A glutamate stands out at this site: it projects from a helix of the target, a bacterial AraC family transcriptional regulator, and the starting nanobody meets it with both a salt bridge and a hydrogen bond. All structures and outcomes here are a structural model's predictions, plausible but untested by experiment.

Target sequence: MAALLPWIEEHLHEELSLPILARQAAMSTRTLSRRFRQQMGASPAQWISQARVRHAQLLLETTRLSVEEIARNSGFGSSTVMRECFKRIVGTNPLAYRCAFNAGDSPR

Starting nanobody: QVQLQESGGGLVQAGGSLTLSCAVSGLTPSDAVLGWFRQAPGKEREFVAAILVFSGRRYYTDSVKGRFTISRDNAKNTVFLQMNSLKPEDTAVYYCAAREFGGRRNRNGNLPGYYWGQGTQVTVSS

The predicted pose of the binder on its target:
């Protein structure tokens, strides 16, 4: 498990199906799902969605990439899917997030 | 209360190396990003490198890839930036930065930005 999470983070732009993760972890899909939920508190799919959103948040904060470019870079498949996932997990849309981040305190 | 304190800046000749350190306190360790930004005179502050606390994934701006390495000592809550093959255009004030990722309870609709250190000057002479 400890080696699997960094591997997932490096491959977010790729398809990360349960069979692919299971092969990477050298486990059955059933064992992987159980251990993932026990150790991470989420299913593999839920955790991957959260990881993709975290990656998108960092890109919104640190680059001027468009939402479409960020969706592609983060493995969402489309900006529509990214907006839906981002709203569900973060509670706001990606552009509002970027604006709110820029309005936060920072050194001058 | 999150506090960030940089050290390790200075004057170095082109081609040289420096290691910046940042002592981090008051940060919840499980779902955060730690990183470095820099600001050269007359320019906007720009992203340099970041590390995700939980997964260890590292990010770099294109101009420093292959020359700079970010790392973290989990036991000491210290973030490092190893800067090799330094160029005069790397001259800037370097800021350590930290924030927690969104989705936390008690957060209103205005998510917090980065916490910033005071900065450390790096000057690269030819």
């Amino acid at each position: 498990m400890a080696a699997l999470l960094p591997w997932i983070e490096e491959h977010l732009h790729e398809e990360l199906s349960l069979p692919i993760l299971a092969r990477q972890a050298a486990m059955s899909t059933r064992t992987l799902s159980r251990r993932f939920r026990q150790q991470m508190g989420a299913s593999p799919a839920q955790w991957i969605s959260q990881a993709r959103v975290r990656h998108a948040q960092l890109l919104l904060e640190t680059t001027r990439l468009s939402v479409e470019e960020i969706a592609r870079n983060s493995g969402f498949g489309s900006s529509t899917v990214m907006r839906e996932c981002f709203k569900r997990i973060v509670g706001t849309n990606p552009l509002a997030y970027r604006c709110a981040f820029n309005a936060g305190d920072s050194p001058r | 209360q999150v506090q960030l304190q940089e050290s390790g800046g200075g004057l170095v000749q082109a081609g040289g190396s420096l290691t910046l350190s940042c002592a981090v306190s008051g940060l919840t360790p499980s779902d955060a990003v730690l990183g470095w930004f820099r600001q050269a005179p007359g320019k906007e502050r720009e992203f340099v490198a970041a590390i995700l606390v939980f997964s260890g994934r590292r990010y770099y701006t294109d101009s420093v890839k292959g020359r700079f390495t970010i790392s973290r000592d989990n036991a000491k809550n210290t973030v490092f930036l190893q800067m090799n093959s330094l160029k005069p255009e790397d001259t800037a004030v370097y800021y350590c930065a930290a924030r927690e990722f969104g989705g936390r309870r008690n957060r209103n609709g205005n998510l917090p930005g980065y916490y910033w250190g005071q900065g450390t000057q790096v000057t690269v002479s030819s």

Numbering runs sequentially along each chain, with no antibody scheme. The glutamate is target E61, held by binder R99 and Y114 in CDR3, the third binding loop. CDR2 lies against target E9, W47, H55 and L58, while framework residues reach target T62 and P107. Mutations always refer to the binder, and each round builds on the current lead, the best design so far.

## Round 1: D31T+F101N+Y114R

In CDR1, D31 grazes target R54. In CDR3, binder F101 packs against target R54 and Q57, and Y114 hydrogen-bonds to target E61 while resting on the target's own F101.

Predicted binding is far weaker, and the model finds no reliable pose. Losing aromatic rings from CDR3 may strip away too much packing surface, though the mutations cannot be judged separately.

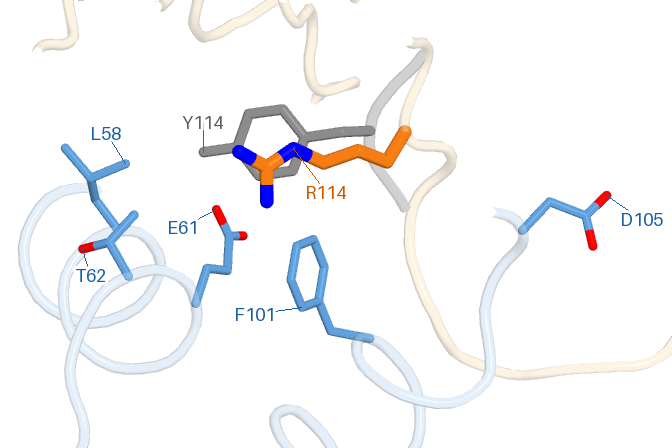
Y114R overlaid on the earlier pose near target E61 and F101, with the old side chain gray, the new one orange and target residues blue. Only one of the repeated predictions is pictured each time, with dashes for its possible hydrogen bonds; the discussion ignores those that don't recur across predictions.

## Round 2: F54L+R99K

F54 in CDR2 sits against target L5, M40 and W47. R99 in CDR3 packs on target E61 and forms the salt bridge with it.

Predicted affinity is higher, and this pair becomes the current lead. K99 keeps the salt bridge and adds a hydrogen bond to target Y97, while L54 only brushes target L5 and W47. Binder D31 now packs against target R54, and binder V33 and L52 against target L58. Slimmer side chains may let the loops settle closer, but either mutation could be responsible.

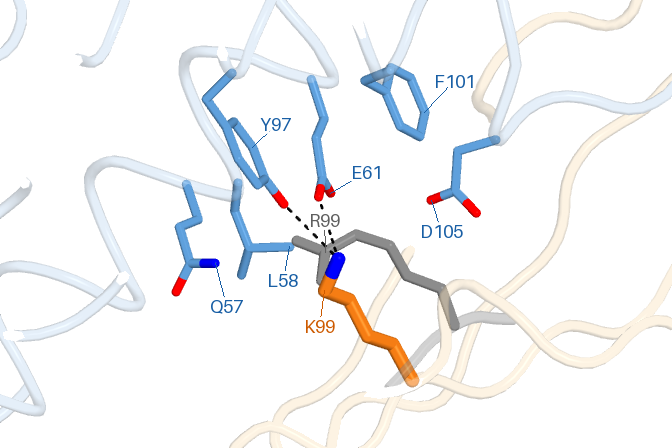
R99K with target E61 and Y97.

## Round 3: V33I+Y59F+F101Y

V33 in CDR1 touches target L58. Y59 in CDR2 packs against target H55 and L58 and hydrogen-bonds to that histidine, and binder F101 lies on target R54 and Q57.

The variant scores far below the current lead, with no trustworthy pose. Each change looks conservative, yet together they add bulk and remove a hydrogen-bonding hydroxyl. Which matters most is unresolved.

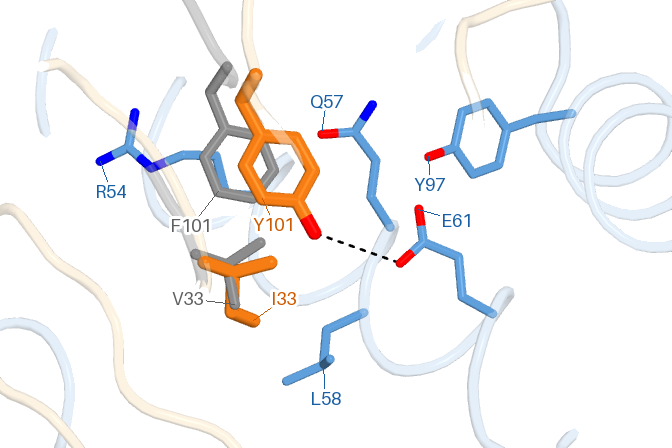
F101Y and V33I near target R54, Q57, L58 and E61.

## Round 4: L54V+Y114D

L54 makes glancing contact with target L5 and W47. Y114 packs on target E61 and F101, hydrogen-bonds to E61 and has a backbone hydrogen bond with target D105.

By the model, this design is much less likely to bind, and its placement is uncertain. An aspartate at 114 would put negative charge near target E61 and D105, a plausible penalty, although the shorter valine may contribute.

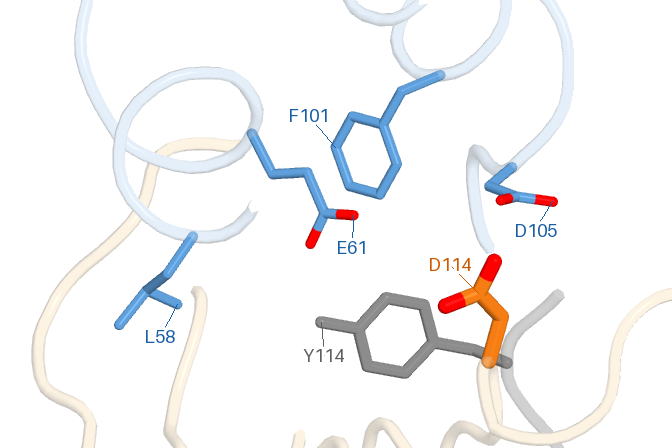
Y114D near target E61, F101 and D105.

## Round 5: F101M+G113D+Y114F

All of these lie in CDR3. Binder F101 covers target R54 and Q57, G113 skims target D105, and Y114 lends its hydroxyl to target E61.

Predicted affinity is much lower. M101 reaches only target R54, D113 finds no steady partner, and F114 keeps its packing but loses its hydrogen bonds. Binder S55 gains a hydrogen bond to target E9, but binder D31, L52 and R57 each lose contact, suggesting a loosening beyond CDR3.

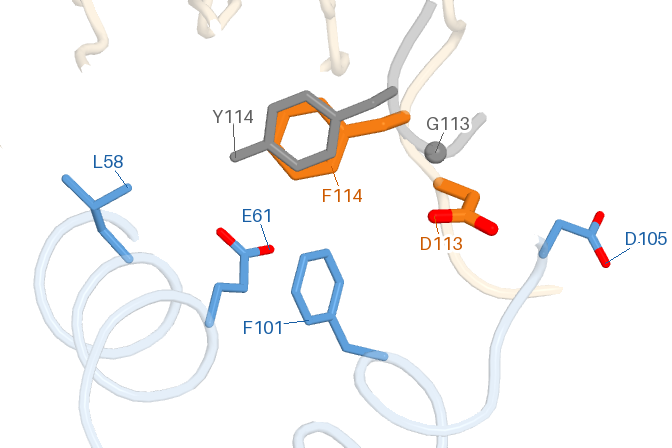
Y114F and G113D beside target E61, F101 and D105.

## Round 6: L54W+G113N+Y114L

L54 lies lightly against target L5 and W47, G113 just reaches target D105, and Y114 spans target E61 and F101.

The result scores well below the current lead and yields no dependable pose. Leucine cannot replace the tyrosine's side-chain hydrogen bond. A bulky tryptophan or the loss of a flexible glycine could also disturb the fit.

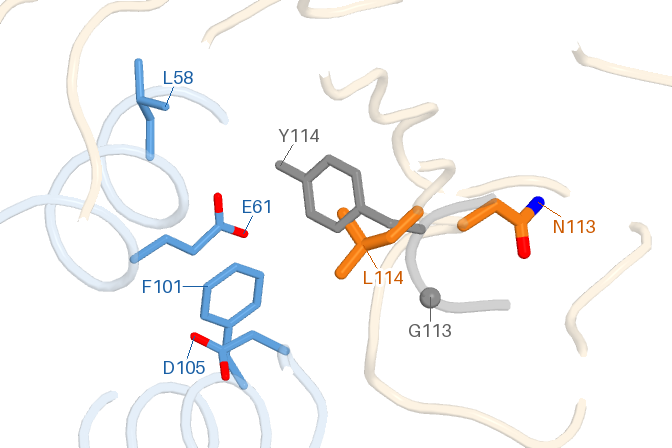
Y114L and G113N near target E61, F101 and D105.

## Round 7: V33I+Y114D

V33 rests on target L58, and Y114 is both packed against and hydrogen-bonded to target E61.

Predicted binding is much weaker, and the model cannot place the nanobody with confidence. Y114D has now fared badly with different partners, which casts suspicion on it, though V33I also appeared in round 3.

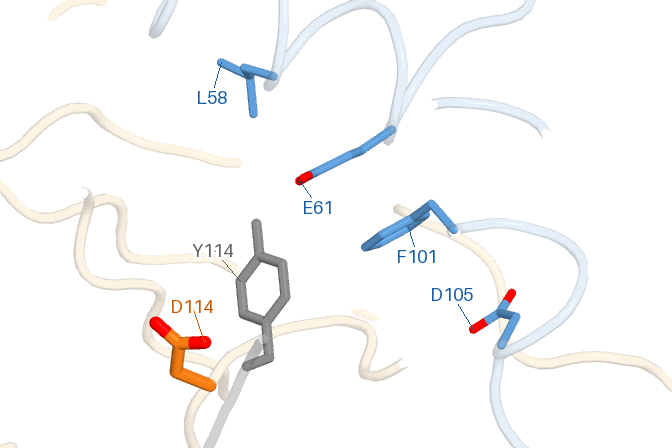
Y114D with target L58, E61, F101 and D105.

## Round 8: D31Q+V33W

Both positions are in CDR1. D31 packs against target R54 and forms a salt bridge with it, while V33 contacts target L58.

The model rates binding as far less likely, and the pose moves. Q31 hydrogen-bonds to target R54, and W33 packs on target L58 and hydrogen-bonds to target E61. These new bonds evidently do not compensate: the charge pair is gone, and the large indole may push the nanobody out of place.

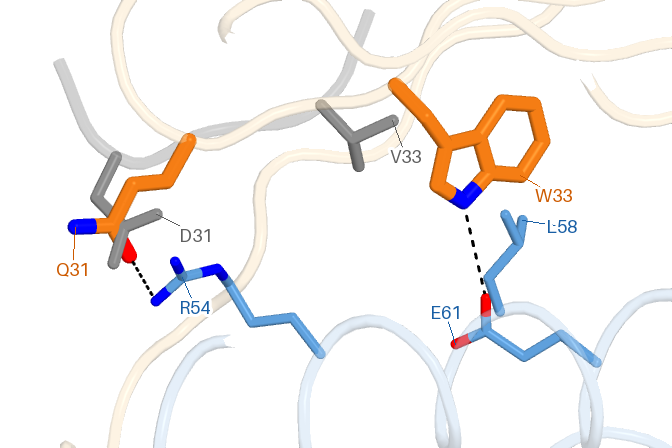
D31Q and V33W with target R54, L58 and E61.

## Round 9: Y114N

Only Y114 changes, the residue that rests on target F101 and hydrogen-bonds to target E61.

Predicted affinity falls steeply, and no reliable pose emerges. This time the loss belongs to one position. Asparagine can donate a hydrogen bond, but probably lacks the reach and flat surface that let tyrosine serve both partners.

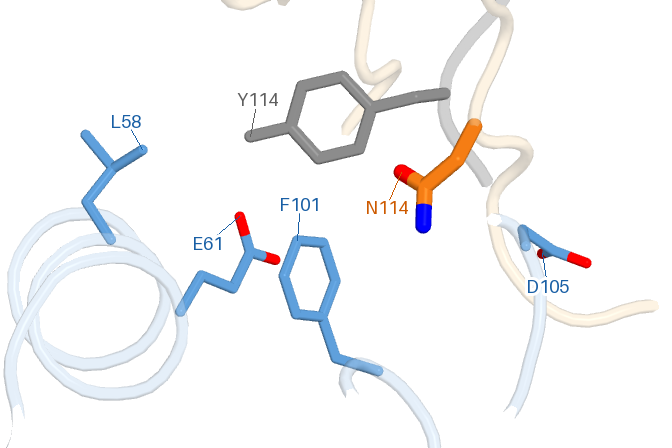
Y114N near target E61 and F101.

## Round 10: L54D+S55D

In CDR2, L54 brushes target L5 and W47, and its neighbor S55 packs against target E9.

This pair scores far below the current lead, without a credible pose. Carboxylates are likely a poor match here, since one would face a hydrophobic patch and the other a like charge.

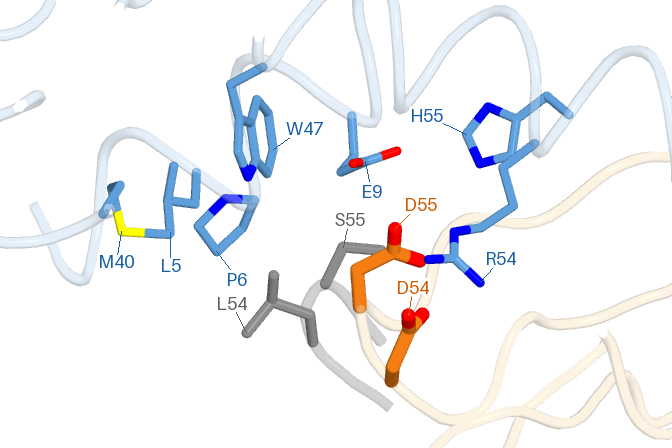
L54D and S55D near target L5, E9 and W47.

## Round 11: Y114F

This mutation removes just the hydroxyl through which Y114 hydrogen-bonds to target E61.

Predicted binding is weaker. F114 still packs on target E61 and F101, and binder K99 gains packing against that glutamate, but the hydrogen bonds to target E61 and D105 disappear. The loss is milder than with asparagine, suggesting that the ring holds the pose and the hydroxyl adds to it.

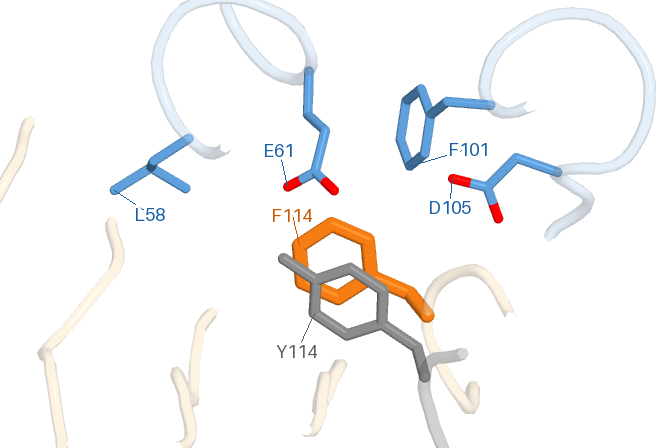
Y114F against target E61 and F101.

## Round 12: D31L+Y59F

D31 is paired with target R54. Y59 lies on target H55 and L58, hydrogen-bonded to the histidine.

By the model, the variant is much less likely to bind. L31 has no lasting contact, and F59 keeps the packing without the hydrogen bond. Around target E9, binder R57 lets go while binder L52, L54 and S55 move in. Both mutations remove a polar interaction, so either may explain the drop.

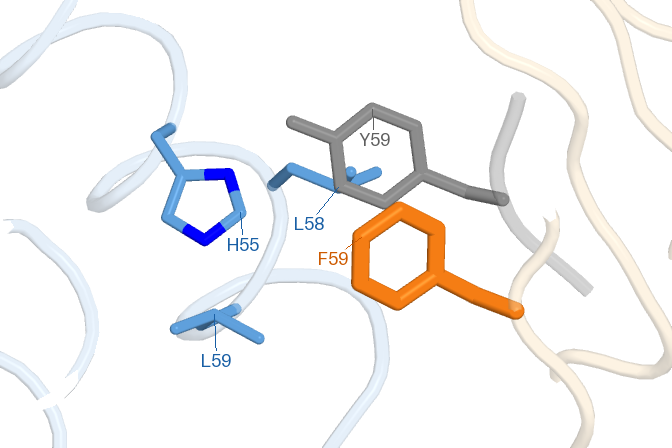
Y59F beside target H55, L58 and L59.

## Round 13: F101W

Binder F101, packed against target R54 and Q57, receives a larger ring system.

Predicted affinity is lower. W101 contacts target R54 and L58 but leaves Q57. Binder D31 and L52 lose their packing on those same residues, R54 and L58, so the indole probably crowds its neighbors out. A new hydrogen bond from binder S55 to target E9 does not make up the difference.

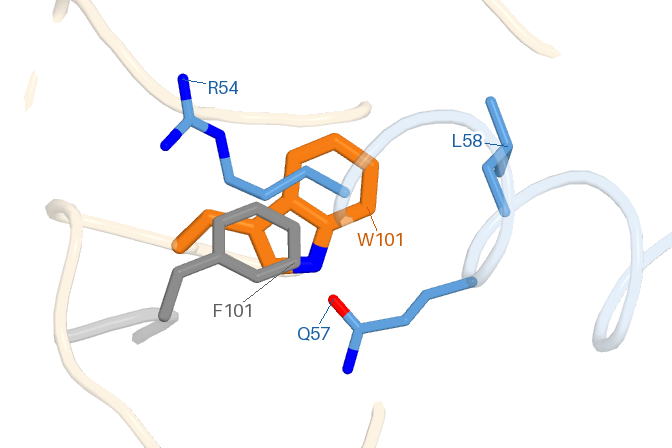
F101W with target R54, Q57 and L58.

## Round 14: D31W+K99P+G113N

D31 forms a salt bridge with target R54, K99 links target E61 and Y97, and G113 lightly touches target D105.

The design scores far below the current lead and has no convincing pose. Neither salt bridge can survive these mutations, and proline may also distort the base of CDR3. Their separate costs are unknown.

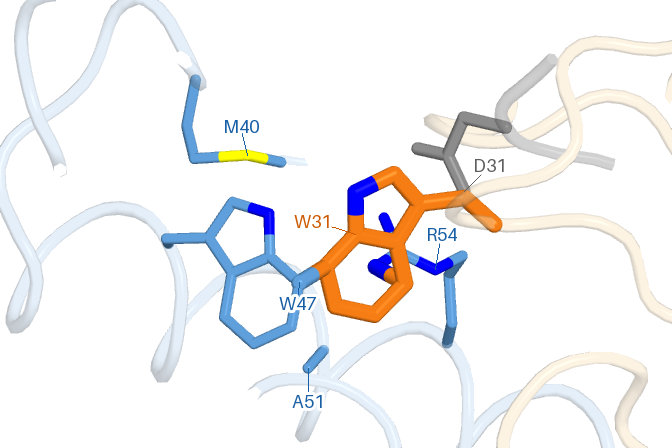
D31W near target W47, A51 and R54.

## Round 15: Y59E

Y59 in CDR2 offers its ring to target H55 and L58 and a hydrogen bond to H55.

Predicted binding is stronger, making Y59E part of the current lead. E59 keeps those interactions and also packs against target L59. The pose shifts: binder D31 gains a hydrogen bond to target Q50, and binder A50 and L52 pack on target L58 and R54, respectively. Binder V33 leaves target L58, and binder S55 and R57 give up contacts with target E9. A flexible carboxylate may suit the histidine while allowing a better seat along this helix.

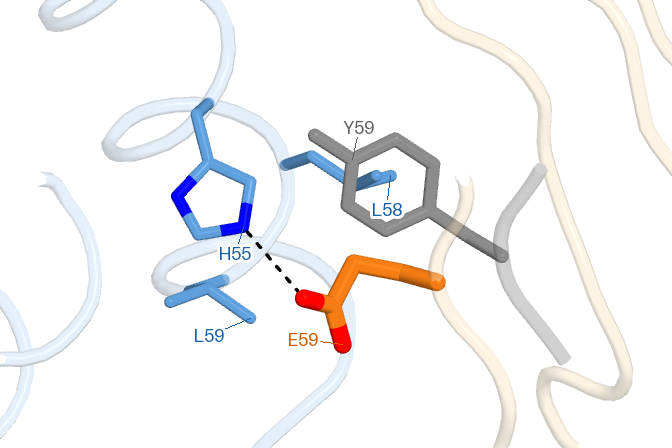
Y59E with target H55, L58 and L59.

## Round 16: D31Y+R57K

D31 now hydrogen-bonds to target Q50 as well as pairing with target R54. R57 in CDR2 packs on target H55 and hydrogen-bonds to it and to the backbone of target N73.

Modelled affinity is far lower, and the nanobody shifts again. Y31 packs against target W47 and R54 and hydrogen-bonds to W47, while K57 moves to target E10. The salt bridge and the arginine's hydrogen bonds are gone, and CDR2 seems to slide toward the target's N-terminal end.

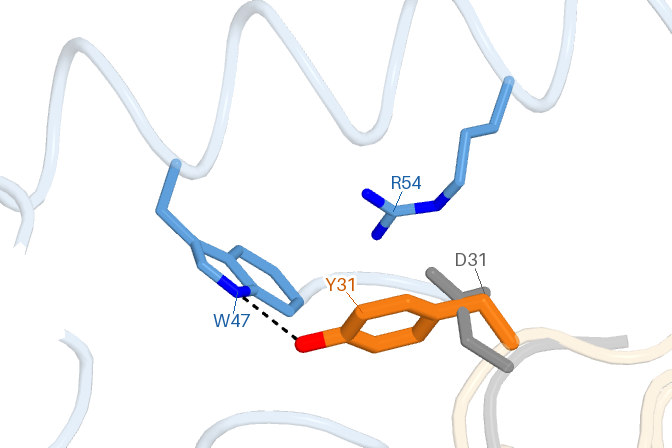
D31Y near target W47 and R54, with the old binder overlaid on the new pose.

## Round 17: D31L+L54T+R105Y

D31 engages target Q50 and R54, and L54 now nestles against target W47, Q50 and A51. R105 in CDR3 hydrogen-bonds to the backbone of target V90.

Binding is much less likely by the model, which settles on no firm pose. Hydrophobic packing and polar contacts are probably weakened together, so no single cause can be named.

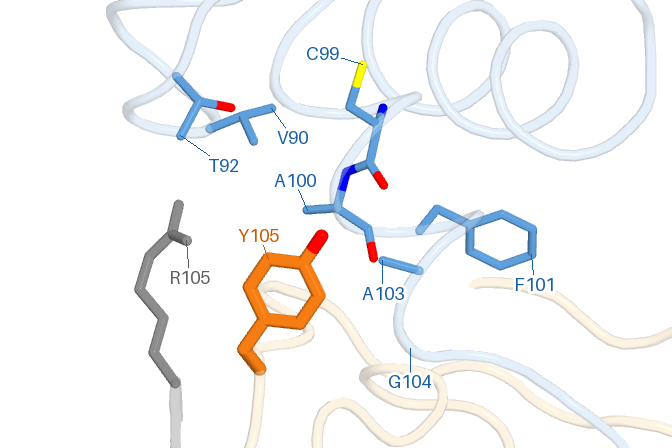
R105Y overlaid on the earlier pose, near target V90, T92 and A100.

## Round 18: L111R

L111 in CDR3 packs against target Y97.

Predicted affinity is essentially unchanged, and the current lead keeps its leucine. R111 leaves target Y97 and only grazes target G104. That so little follows suggests the leucine contributes only modestly.

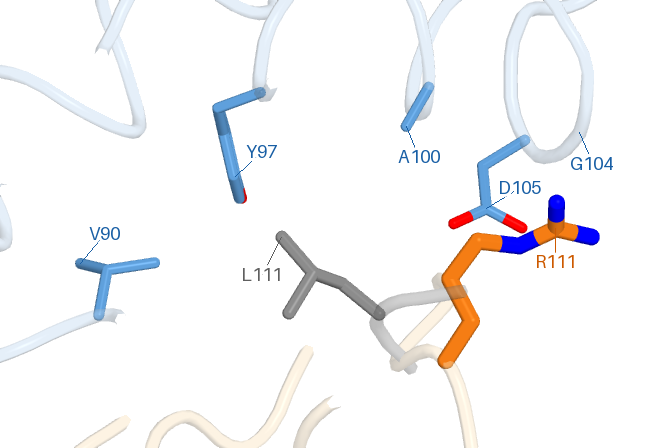
L111R near target Y97, A100 and G104.

## Round 19: G56K+F101Y+L111F

G56 in CDR2 scarcely contacts target E9. Binder F101 rests on target R54 and Q57, and L111 on target Y97.

This variant scores above the current lead and replaces it. K56 packs against target E9 and forms a salt bridge with it. Y101 keeps the ring's contacts and adds packing and a hydrogen bond with target E61, while F111 spreads across target V90, T92, Y97 and A100. Each looks useful, but none is tested alone. F101Y also appeared in round 3, so its partners or the surrounding pose likely matter.

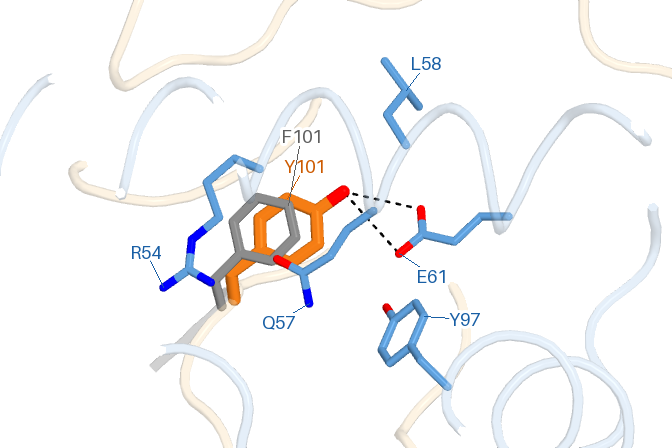
F101Y with target R54, Q57 and E61.

## What this target wants

The best design overall carries F54L+G56K+Y59E+R99K+F101Y+L111F. Its modelled interface is confident, and its predicted binding is far stronger than that of the starting nanobody.

Final nanobody: QVQLQESGGGLVQAGGSLTLSCAVSGLTPSDAVLGWFRQAPGKEREFVAAILVLSKRREYTDSVKGRFTISRDNAKNTVFLQMNSLKPEDTAVYYCAAKEYGGRRNRNGNFPGYYWGQGTQVTVSS

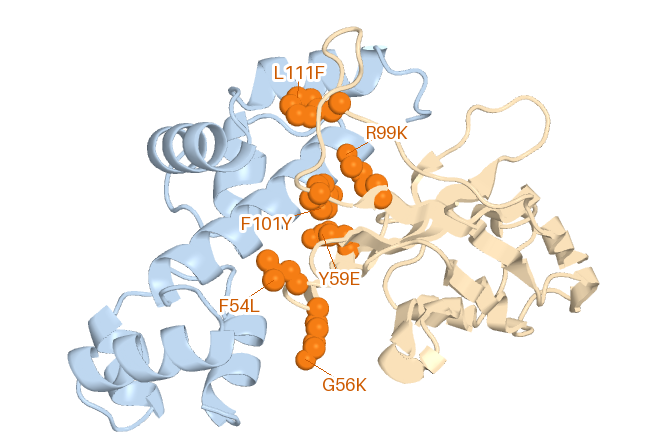
The final complex, with the target pale blue, the binder pale orange and the side chains that differ from the start as orange spheres.

The predictions favor surrounding target E61 with a lysine at binder position 99 and tyrosines at 101 and 114. The evidence is clearest at 114, where both ring and hydroxyl appear to count.

Along the same helix, they favor glutamate at binder 59 for target H55, supported by arginine at 57, and aspartate at 31 for target Q50 and R54. Every design that replaces D31 fares much worse, though always with other mutations present. Lysine at binder 56 complements target E9.

Hydrophobic contacts complete the favored interface: binder V33, A50 and L52 around target L58, leucine at 54 against target W47, and phenylalanine at 111 on the patch around target Y97.

The model argues against replacing tyrosine at 114 or putting tryptophan at 101. With less certainty, it also disfavors extra bulk at 33, phenylalanine at 59, and acidic residues at 54, 55 or 113, where they would face hydrophobic or negatively charged parts of the target.